Changing a minibinder against a tetratricopeptide repeat protein

The target is a tetratricopeptide repeat protein from Vandammella animalimorsus.

Target sequence: MDAQLANGITILVDAVRQAPVESSQIVGMQKVLTGLQENPGYQRSEIARYANFQKGLLELSLGRFEQANNYMERAMQEAAHPDLVLRILRELVEFGQYAKALELMPLAKMVMKRIPETQLEYGRTTYQNELEHIDQHIRLNSKRGV

Starting minibinder, 74 residues: MGDYKEAKVDPSGRVYLIRGEEFVEIPGWSARELVEVAKQFFRDLLKEPLDPDERRFVERILRFAERFEEELKQ

Backbone model:
């Protein structure tokens, strides 16, 4: 039951993000994600942790960057897997949110350090090197025009 | 597209669909294709014994997906 619900919701968010931008569909999808977060059976699940990230993605698609950045920060605080940590930063970069990505980098490094070695499929060094690569990219692009 | 029996979500939130014994990534499918797959997951979930609150939640999601799909068809 949890897996089917999670898969359906994740795919549905992807569908909503690919359609032409319509605020009513984004608002509706965010209400679904909020319902997932408020359900007592799911609120501590990994799917609920992805809800803030998914909300952030929806707001990025609308160009509502202040709202998106808030959701991405919450998603980073809750992240339990290195791939999500990296993906949050990559999505912010993809939508030109370099200032926020730079701001979140210290938190991303702290979260990465807390992840147990058993969850680091490719080893701690690999994930740390990737994070450092993203950090360098962000720093180069966040100083544009200064 | 074929019938999908199971899917897995990896830790980055990416979805792999299982058709027979194959893992099929969702390779940037169109919104129409994605919503059709999502609706199948919700319909299959509604075939299971759910408590009334769970059923109502899933039914609300399915209605949202159906409305969204109708808007895509113009």
């Amino acid at each position: 039951m949890d897996a089917q619900l999670a898969n359906g919701i994740t795919i549905l968010v992807d569908a909503v993000r690919q359609a032409p931008v319509e605020s009513s569909q984004i608002v509706g999808m965010q209400k679904v994600l909020t319902g997932l977060q408020e359900n007592p059976g799911y609120q501590r699940s990994e799917i609920a942790r992805y809800a803030n990230f998914q909300k952030g993605l929806l707001e990025l698609s609308l160009g509502r960057f202040e709202q998106a950045n808030n959701y991405m920060e919450r998603a980073m605080q809750e992240a339990a897997h290195p791939d999500l940590v990296l993906r949050i930063l990559r999505e912010l970069v993809e939508f030109g949110q370099y200032a926020k990505a730079l701001e979140l980098m210290p938190l991303a490094k702290m979260v990465m350090k807390r992840i147990p070695e058993t969850q680091l499929e490719y080893g701690r060094t690999t994930y740390q090197n990737e994070l450092e690569h993203i950090d360098q990219h962000i720093r180069l692009n966040s100083k544009r025009g200064v | 597209m074929g019938d999908y029996k199971e899917a897995k979500v990896d830790p980055s939130g990416r979805v792999y669909l299982i058709r027979g014994e194959e893992f099929v990534e969702i390779p940037g499918w169109s919104a129409r294709e994605l919503v059709e797959v999502a609706k199948q997951f919700f319909r299959d979930l509604l075939k299971e014994p759910l408590d009334p609150d769970e059923r109502r939640f899933v039914e609300r999601i399915l209605r949202f997906a159906e409305r969204f799909e109708e808007e895509l068809k113009q």

All structures and effects on binding described here are computed predictions, not measurements.

In the first trial, predicted affinity following L34->V turns out far lower than that of the parent, the best design so far, which here is the starting design. L34, in the binder's first helix, rests against target I11, D14 and A15. Valine is also hydrophobic, but it is shorter and branches next to the backbone, so it probably covers this patch less well and suits the helix less. The variant cannot be placed reliably on the target, and leucine stays.

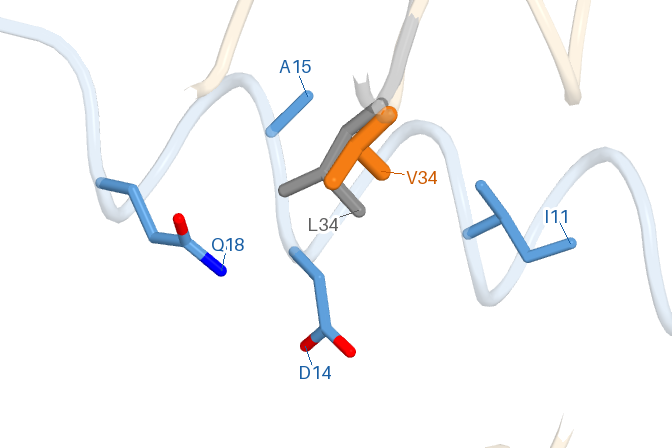
L34->V beside target I11, D14, A15 and Q18, with the old side chain in gray, the new one in orange and target residues in blue. These views use one predicted model apiece and draw its polar contacts as dashes; the description keeps to bonds found in a majority of the models.

In terms of predicted binding, F57->K makes the binder far inferior to the parent. From the binder's second helix, F57 lays its ring against target L5, G35 and L36. Lysine offers this nonpolar surface a flexible chain with a charged tip, which would be costly to bury. That explanation is an inference, since no dependable complex emerges for the variant, and the change is dropped.

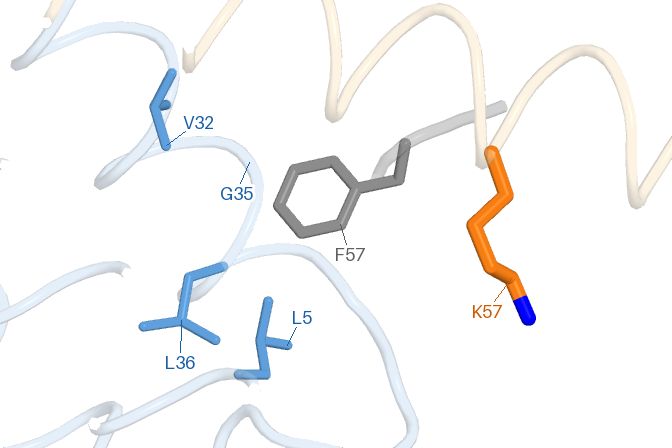
F57->K, overlaid on the parent's pose, with target L5, V32, G35 and L36.

If the binder is given F42->Y, it is expected to bind the target far worse. F42, in the binder's first helix, fits against target G8, I9 and L12. Tyrosine adds only a hydroxyl, but a buried hydroxyl needs both room and a hydrogen-bond partner, and this surface may supply neither. The variant's position on the target is uncertain, and phenylalanine is retained.

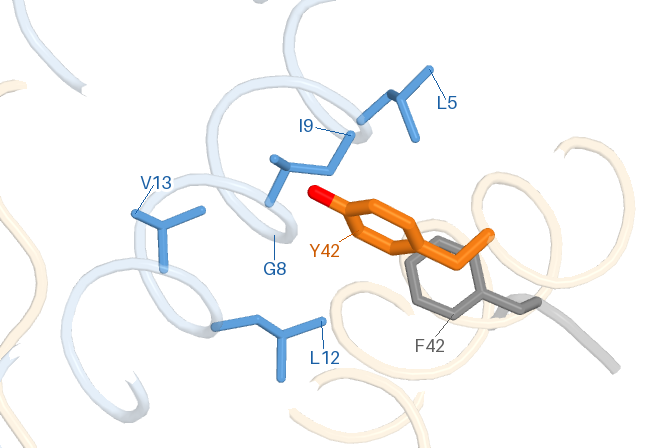
F42->Y among target L5, G8, I9, L12 and V13.

The A65->L variant is predicted to lose a great deal of affinity for the target. A65, in the binder's second helix, touches target L12, as do binder A38, F42 and F64. With leucine there is no convincing bound arrangement. The space around target L12 is probably full already, so a larger hydrophobic side chain would crowd its neighbors. The parent keeps alanine.

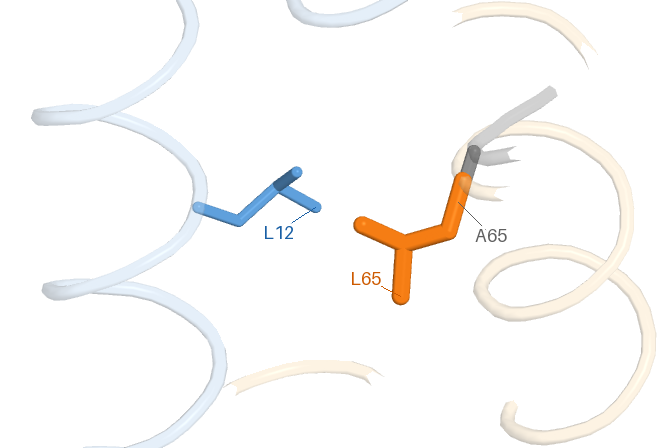
A65->L next to target L12.

Put simply, D10->N leaves the modelled binder sticking to the target about as before. D10, on the binder's first strand, only grazes target Y50, and asparagine does the same. The two side chains have nearly the same shape, so the result suggests that the negative charge matters little here. With no clear gain, the change is not carried forward.

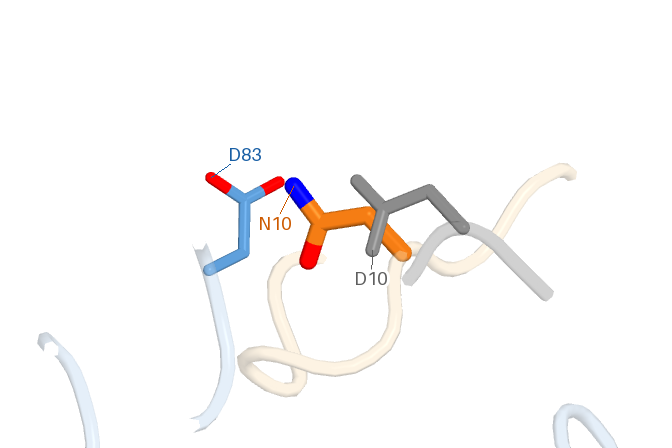
D10->N shown with target D83.

Computed affinity following A31->R turns out higher. A31, near the start of the binder's first helix, touches target A15 and A19. Arginine reaches farther, lying against target Q18 and forming hydrogen bonds to target Q25 and to the backbone of target A15, V16 and P20. A target helix gives way to a loop here, and such helix ends expose carbonyl oxygens that suit arginine's positively charged hydrogen-bond donors, a plausible source of the gain.

Elsewhere, binder D53 gains a backbone hydrogen bond with target N39 and binder F64 meets target V32, while binder F68 parts from target A19. The design with R31 becomes the parent.

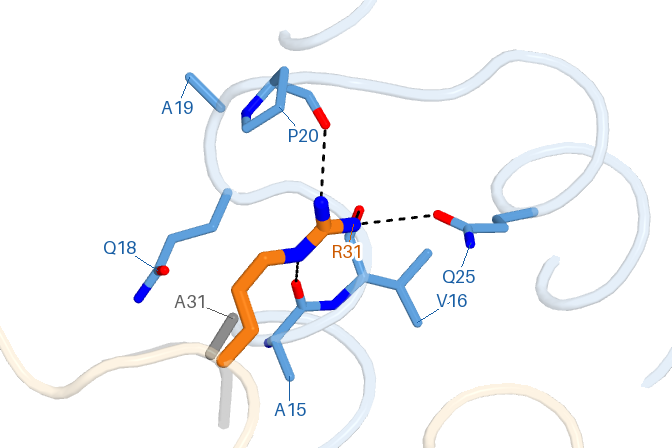
A31->R with target A15, V16, Q18, A19, P20 and Q25.

For binding the target, V35->A is predicted to make the binder far inferior to this new parent. V35, in the binder's first helix, only brushes target L12 and A15. Alanine makes no lasting contact, and the hydrogen bond between binder D53 and target N39 disappears. Such light contacts hardly account for so large a loss, and valine may also help to pack the binder's own core behind the interface. The change is discarded.

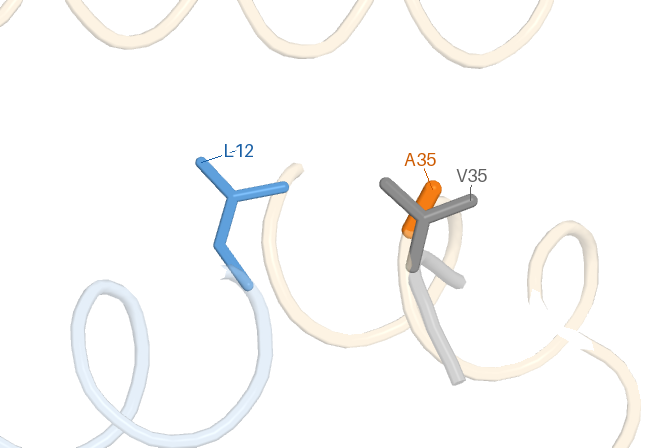
V35->A near target L12.

Given R31->W, the binder is expected to bind the target worse. Tryptophan lies against target A15, Q18, A19 and P20, but makes none of arginine's hydrogen bonds. Binder F68 also shifts, leaving target A15 for target A19 and V21. Bulk alone apparently does not replace a flexible, polar side chain at the end of this target helix, and R31 stays.

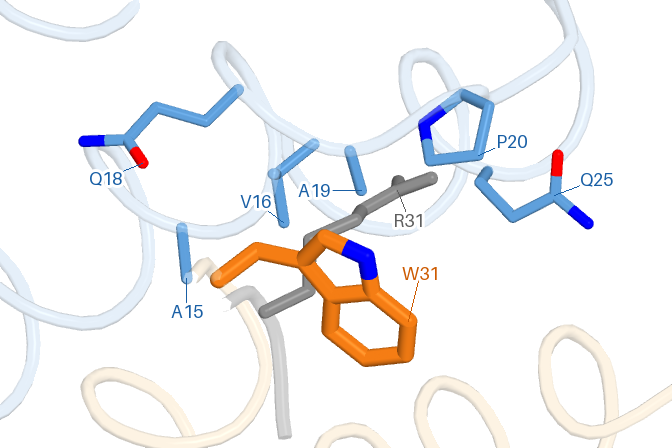
R31->W with target A15, V16, Q18, A19, P20 and Q25.

The F68->M variant is computed to lose much of the parent's affinity. Methionine, in the binder's second helix, touches target A15, V16 and Q25 just as phenylalanine does, so its own contacts do not explain the result. Around it, binder R31 loses its hydrogen bond to the backbone of target P20 and settles against target A19, binder F64 reaches target Q25, and binder D53 loses its bond with target N39. The flexible, unbranched side chain may seat the helix differently. F68 is kept.

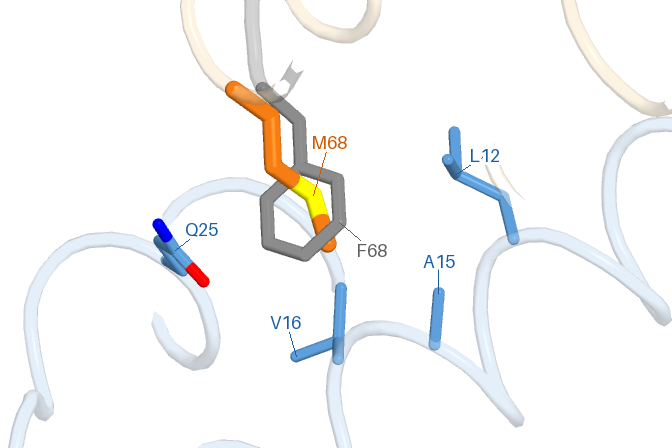
F68->M beside target L12, A15, V16 and Q25.

In plain terms, V35->T makes the binder stick far less tightly in the prediction. Threonine keeps a faint contact with target A15 but not with target L12, and binder R31 no longer bonds to the backbone of target P20. Threonine has nearly the shape of valine, with a hydroxyl in place of a methyl group. Together with the alanine trial, this suggests that binder position 35 needs both bulk and nonpolar character. Valine remains.

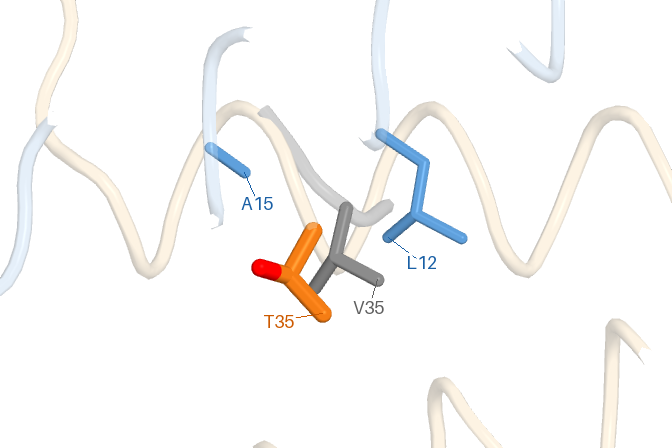
V35->T near target L12 and A15.

Predicted affinity following L50->W turns out far lower. In this parent L50, in the loop between the binder's helices, only skims target Y42. Tryptophan leans on target M1, and binder R31 and L45 pick up target A19 and Q4, respectively. However, binder A38 leaves target G8, and the hydrogen bonds of binder R31 with target P20 and binder D53 with target N39 are lost. The large ring may win its contact by disturbing the fit elsewhere. The change is dropped.

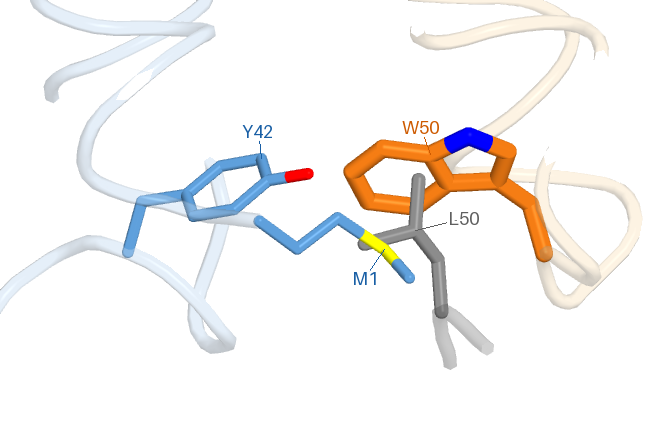
L50->W with target M1 and Y42.

In terms of modelled binding, P27->A makes the binder superior to the parent. Position 27 lies in the loop before the binder's first helix, and neither residue stays in contact with the target. The differences appear elsewhere: binder A7, V9 and P11 gain contacts with target N7, D83 and Y122, respectively, while backbone hydrogen bonds between binder W29 and target Q18 and between binder R31 and target P20 are lost.

Proline restricts the backbone, so replacing it may let the binder's strands settle better against the target, although the contacts do not establish this. The design with P27->A + A31->R becomes the parent.

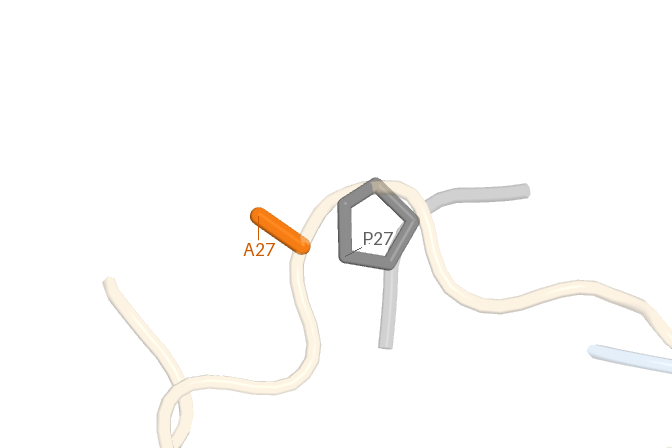
P27->A in its binder loop, with no target residue close enough to be drawn.

If this parent is given R31->A, it is predicted to bind the target worse. Binder R31 now lies along target A15, Q18 and A19 without its earlier hydrogen bonds, and alanine keeps only the contacts with target A15 and Q18. Farther away, binder D53, E54 and F57 lose touch with target P40, G41 and L5, respectively. Arginine's advantage therefore seems to involve its reach and the seating of the whole binder, beyond any particular hydrogen bond. It is retained.

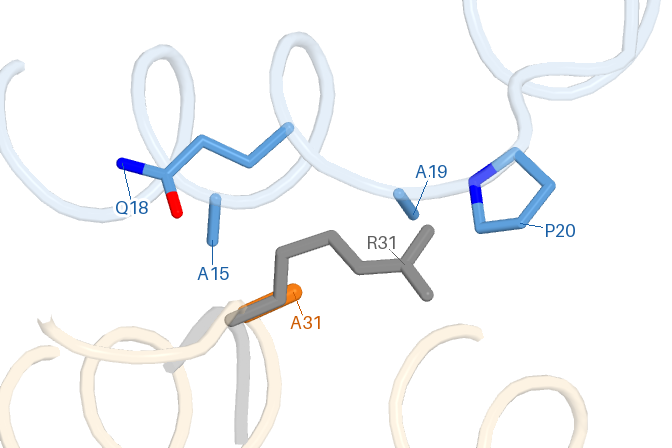
R31->A beside target A15, Q18, A19 and P20.

The V58->P variant is expected to lose affinity for the target. V58, in the binder's second helix, makes only glancing contact with target L5 and Y42. Proline presses on target Y42, and binder E54 trades its contact with target G41 for a backbone hydrogen bond with that same tyrosine. Proline lacks the amide hydrogen used in helical hydrogen bonding, so strain in the helix may outweigh the new contacts. The parent keeps valine.

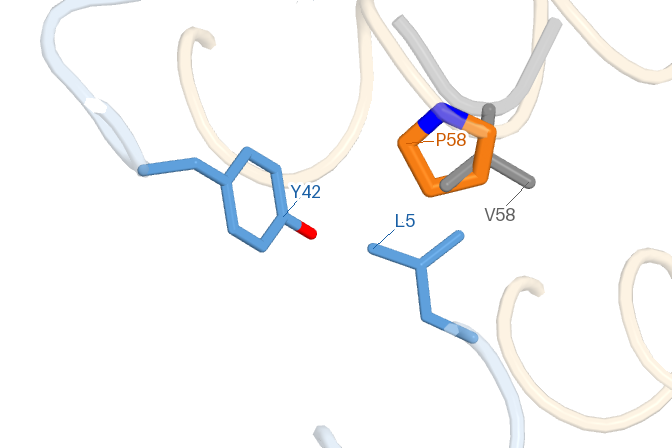
V58->P with target L5 and Y42.

Simply stated, E6->K is predicted to leave the binder sticking about as tightly as before. E6, on the binder's first strand, scarcely reaches target N7. Lysine has no persistent target contact, while binder E48 gains one with target M1. Even a reversal of charge seems to matter little at this edge of the interface, and the change is not adopted.

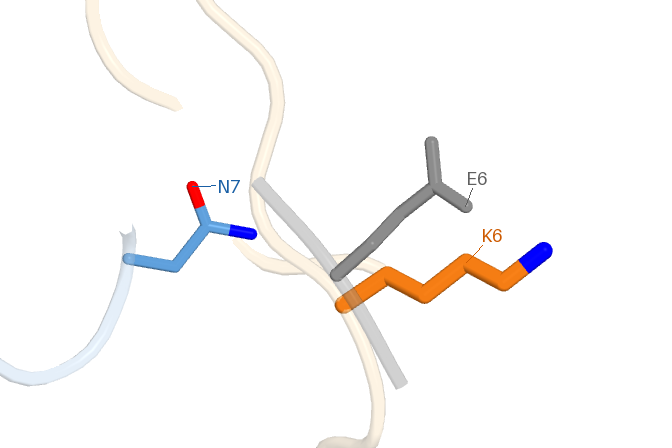
E6->K near target N7.

Modelled affinity following F68->L turns out essentially unchanged. Leucine keeps the contact with target Q25 but gives up target A15 and V16. Meanwhile, binder R31 exchanges its packing against target A15 for hydrogen bonds to that residue's backbone and to target Q25, which may compensate. An aromatic ring thus appears dispensable at binder position 68 in this parent. Methionine was tried in an earlier parent, so the two replacements cannot be compared strictly. F68 stays.

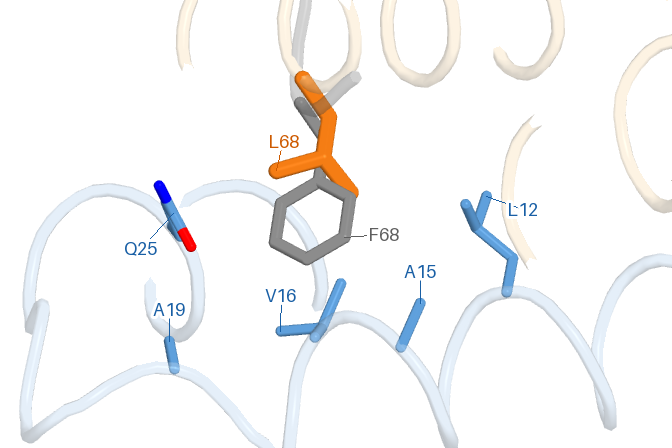
F68->L among target L12, A15, V16, A19 and Q25.

As a partner for the target, the binder with D53->Q is computed to be inferior to the parent. At the start of the binder's second helix, glutamine preserves both the backbone hydrogen bond with target N39 and the contact with target P40. Only the contact between binder E54 and target G41 is lost, which explains little by itself. Aspartate often stabilizes the first turn of a helix, and it may help position its neighbor that way. It is kept.

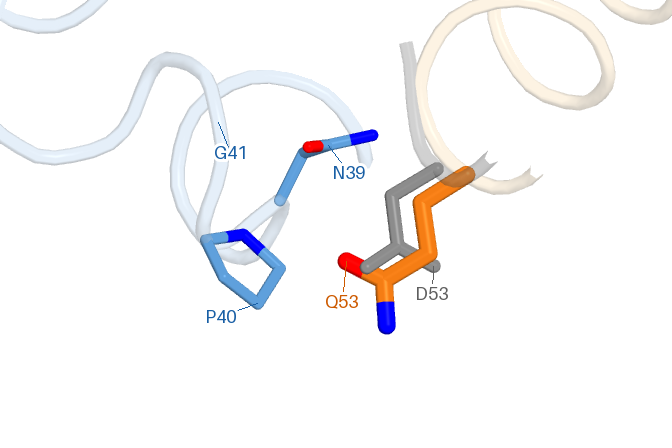
D53->Q beside target N39, P40 and G41.

If the binder is given D51->Q, it is expected to bind the target much as the parent does. D51, in the loop just before the binder's second helix, lightly touches target G41. Glutamine makes no regular contact, and the rest of the interface holds. The same substitution that is costly at binder position 53 is tolerated here, perhaps because this residue is more peripheral. The parent is unchanged.

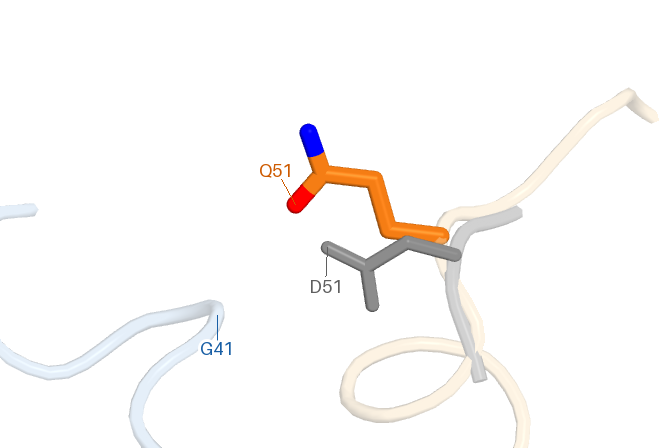
D51->Q near target G41.

The L34->V variant, now made from the parent carrying P27->A + A31->R, is predicted to lose affinity. Leucine spans target I11 and A15, whereas valine reaches only target I11. Binder A7 gains a backbone hydrogen bond with target N7, but binder V9 leaves target D83 and binder P11 leaves target T126 and Y127. The loss is less severe than in the starting design, yet both trials suggest that this position needs leucine's reach. The change is discarded.

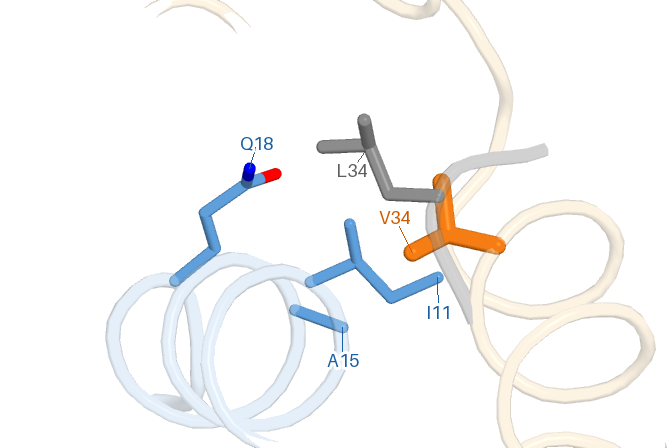
L34->V with target I11, A15 and Q18.

The best design overall carries P27->A + A31->R. It is predicted to bind far better than the starting design, and its interface is modelled with confidence.

Final sequence: MGDYKEAKVDPSGRVYLIRGEEFVEIAGWSRRELVEVAKQFFRDLLKEPLDPDERRFVERILRFAERFEEELKQ

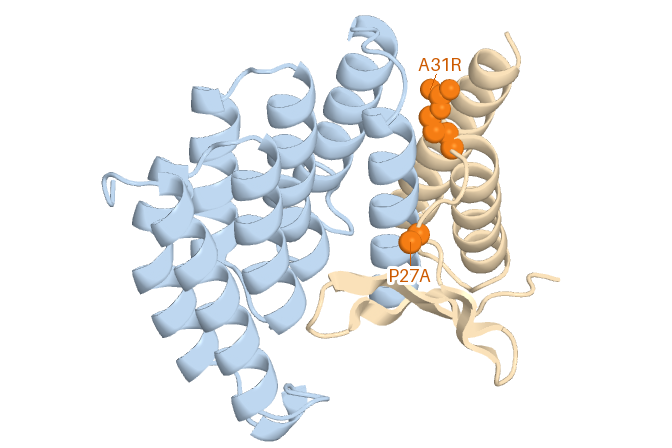
The whole final complex, with the target in pale blue, the binder in pale orange and the side chains from P27->A + A31->R as orange spheres.

The predictions favor a binder whose two helices present a closely fitted nonpolar face to the target. On the first helix, binder L34, A38, F41, F42 and L45 cover the target from M1 to A15. On the second, binder F57, I61, F64, A65 and F68 extend the coverage from target L5, L12 and V16 across to target Q25, V32 and L36. Among the residues tried, the preferences in the binder are leucine at 34, valine at 35, phenylalanine at 42 and 57, the small alanine at 65, and phenylalanine or leucine at 68.

Around that face, the predictions favor arginine at binder position 31, by the helix end at target Q18 and A19, and aspartate at binder position 53, by target N39 and P40. Alanine is preferred to proline at binder position 27, possibly because it helps the first strand and its loop meet target D83 and Y122. Binder positions 6, 10 and 51 tolerate the polar replacements tried. The changes to avoid in the binder are added charge or hydroxyl groups in the nonpolar face, shorter side chains at 34 or 35, extra bulk at 50 or 65, alanine or tryptophan at 31, glutamine at 53, methionine at 68, and proline at 58 within the second helix.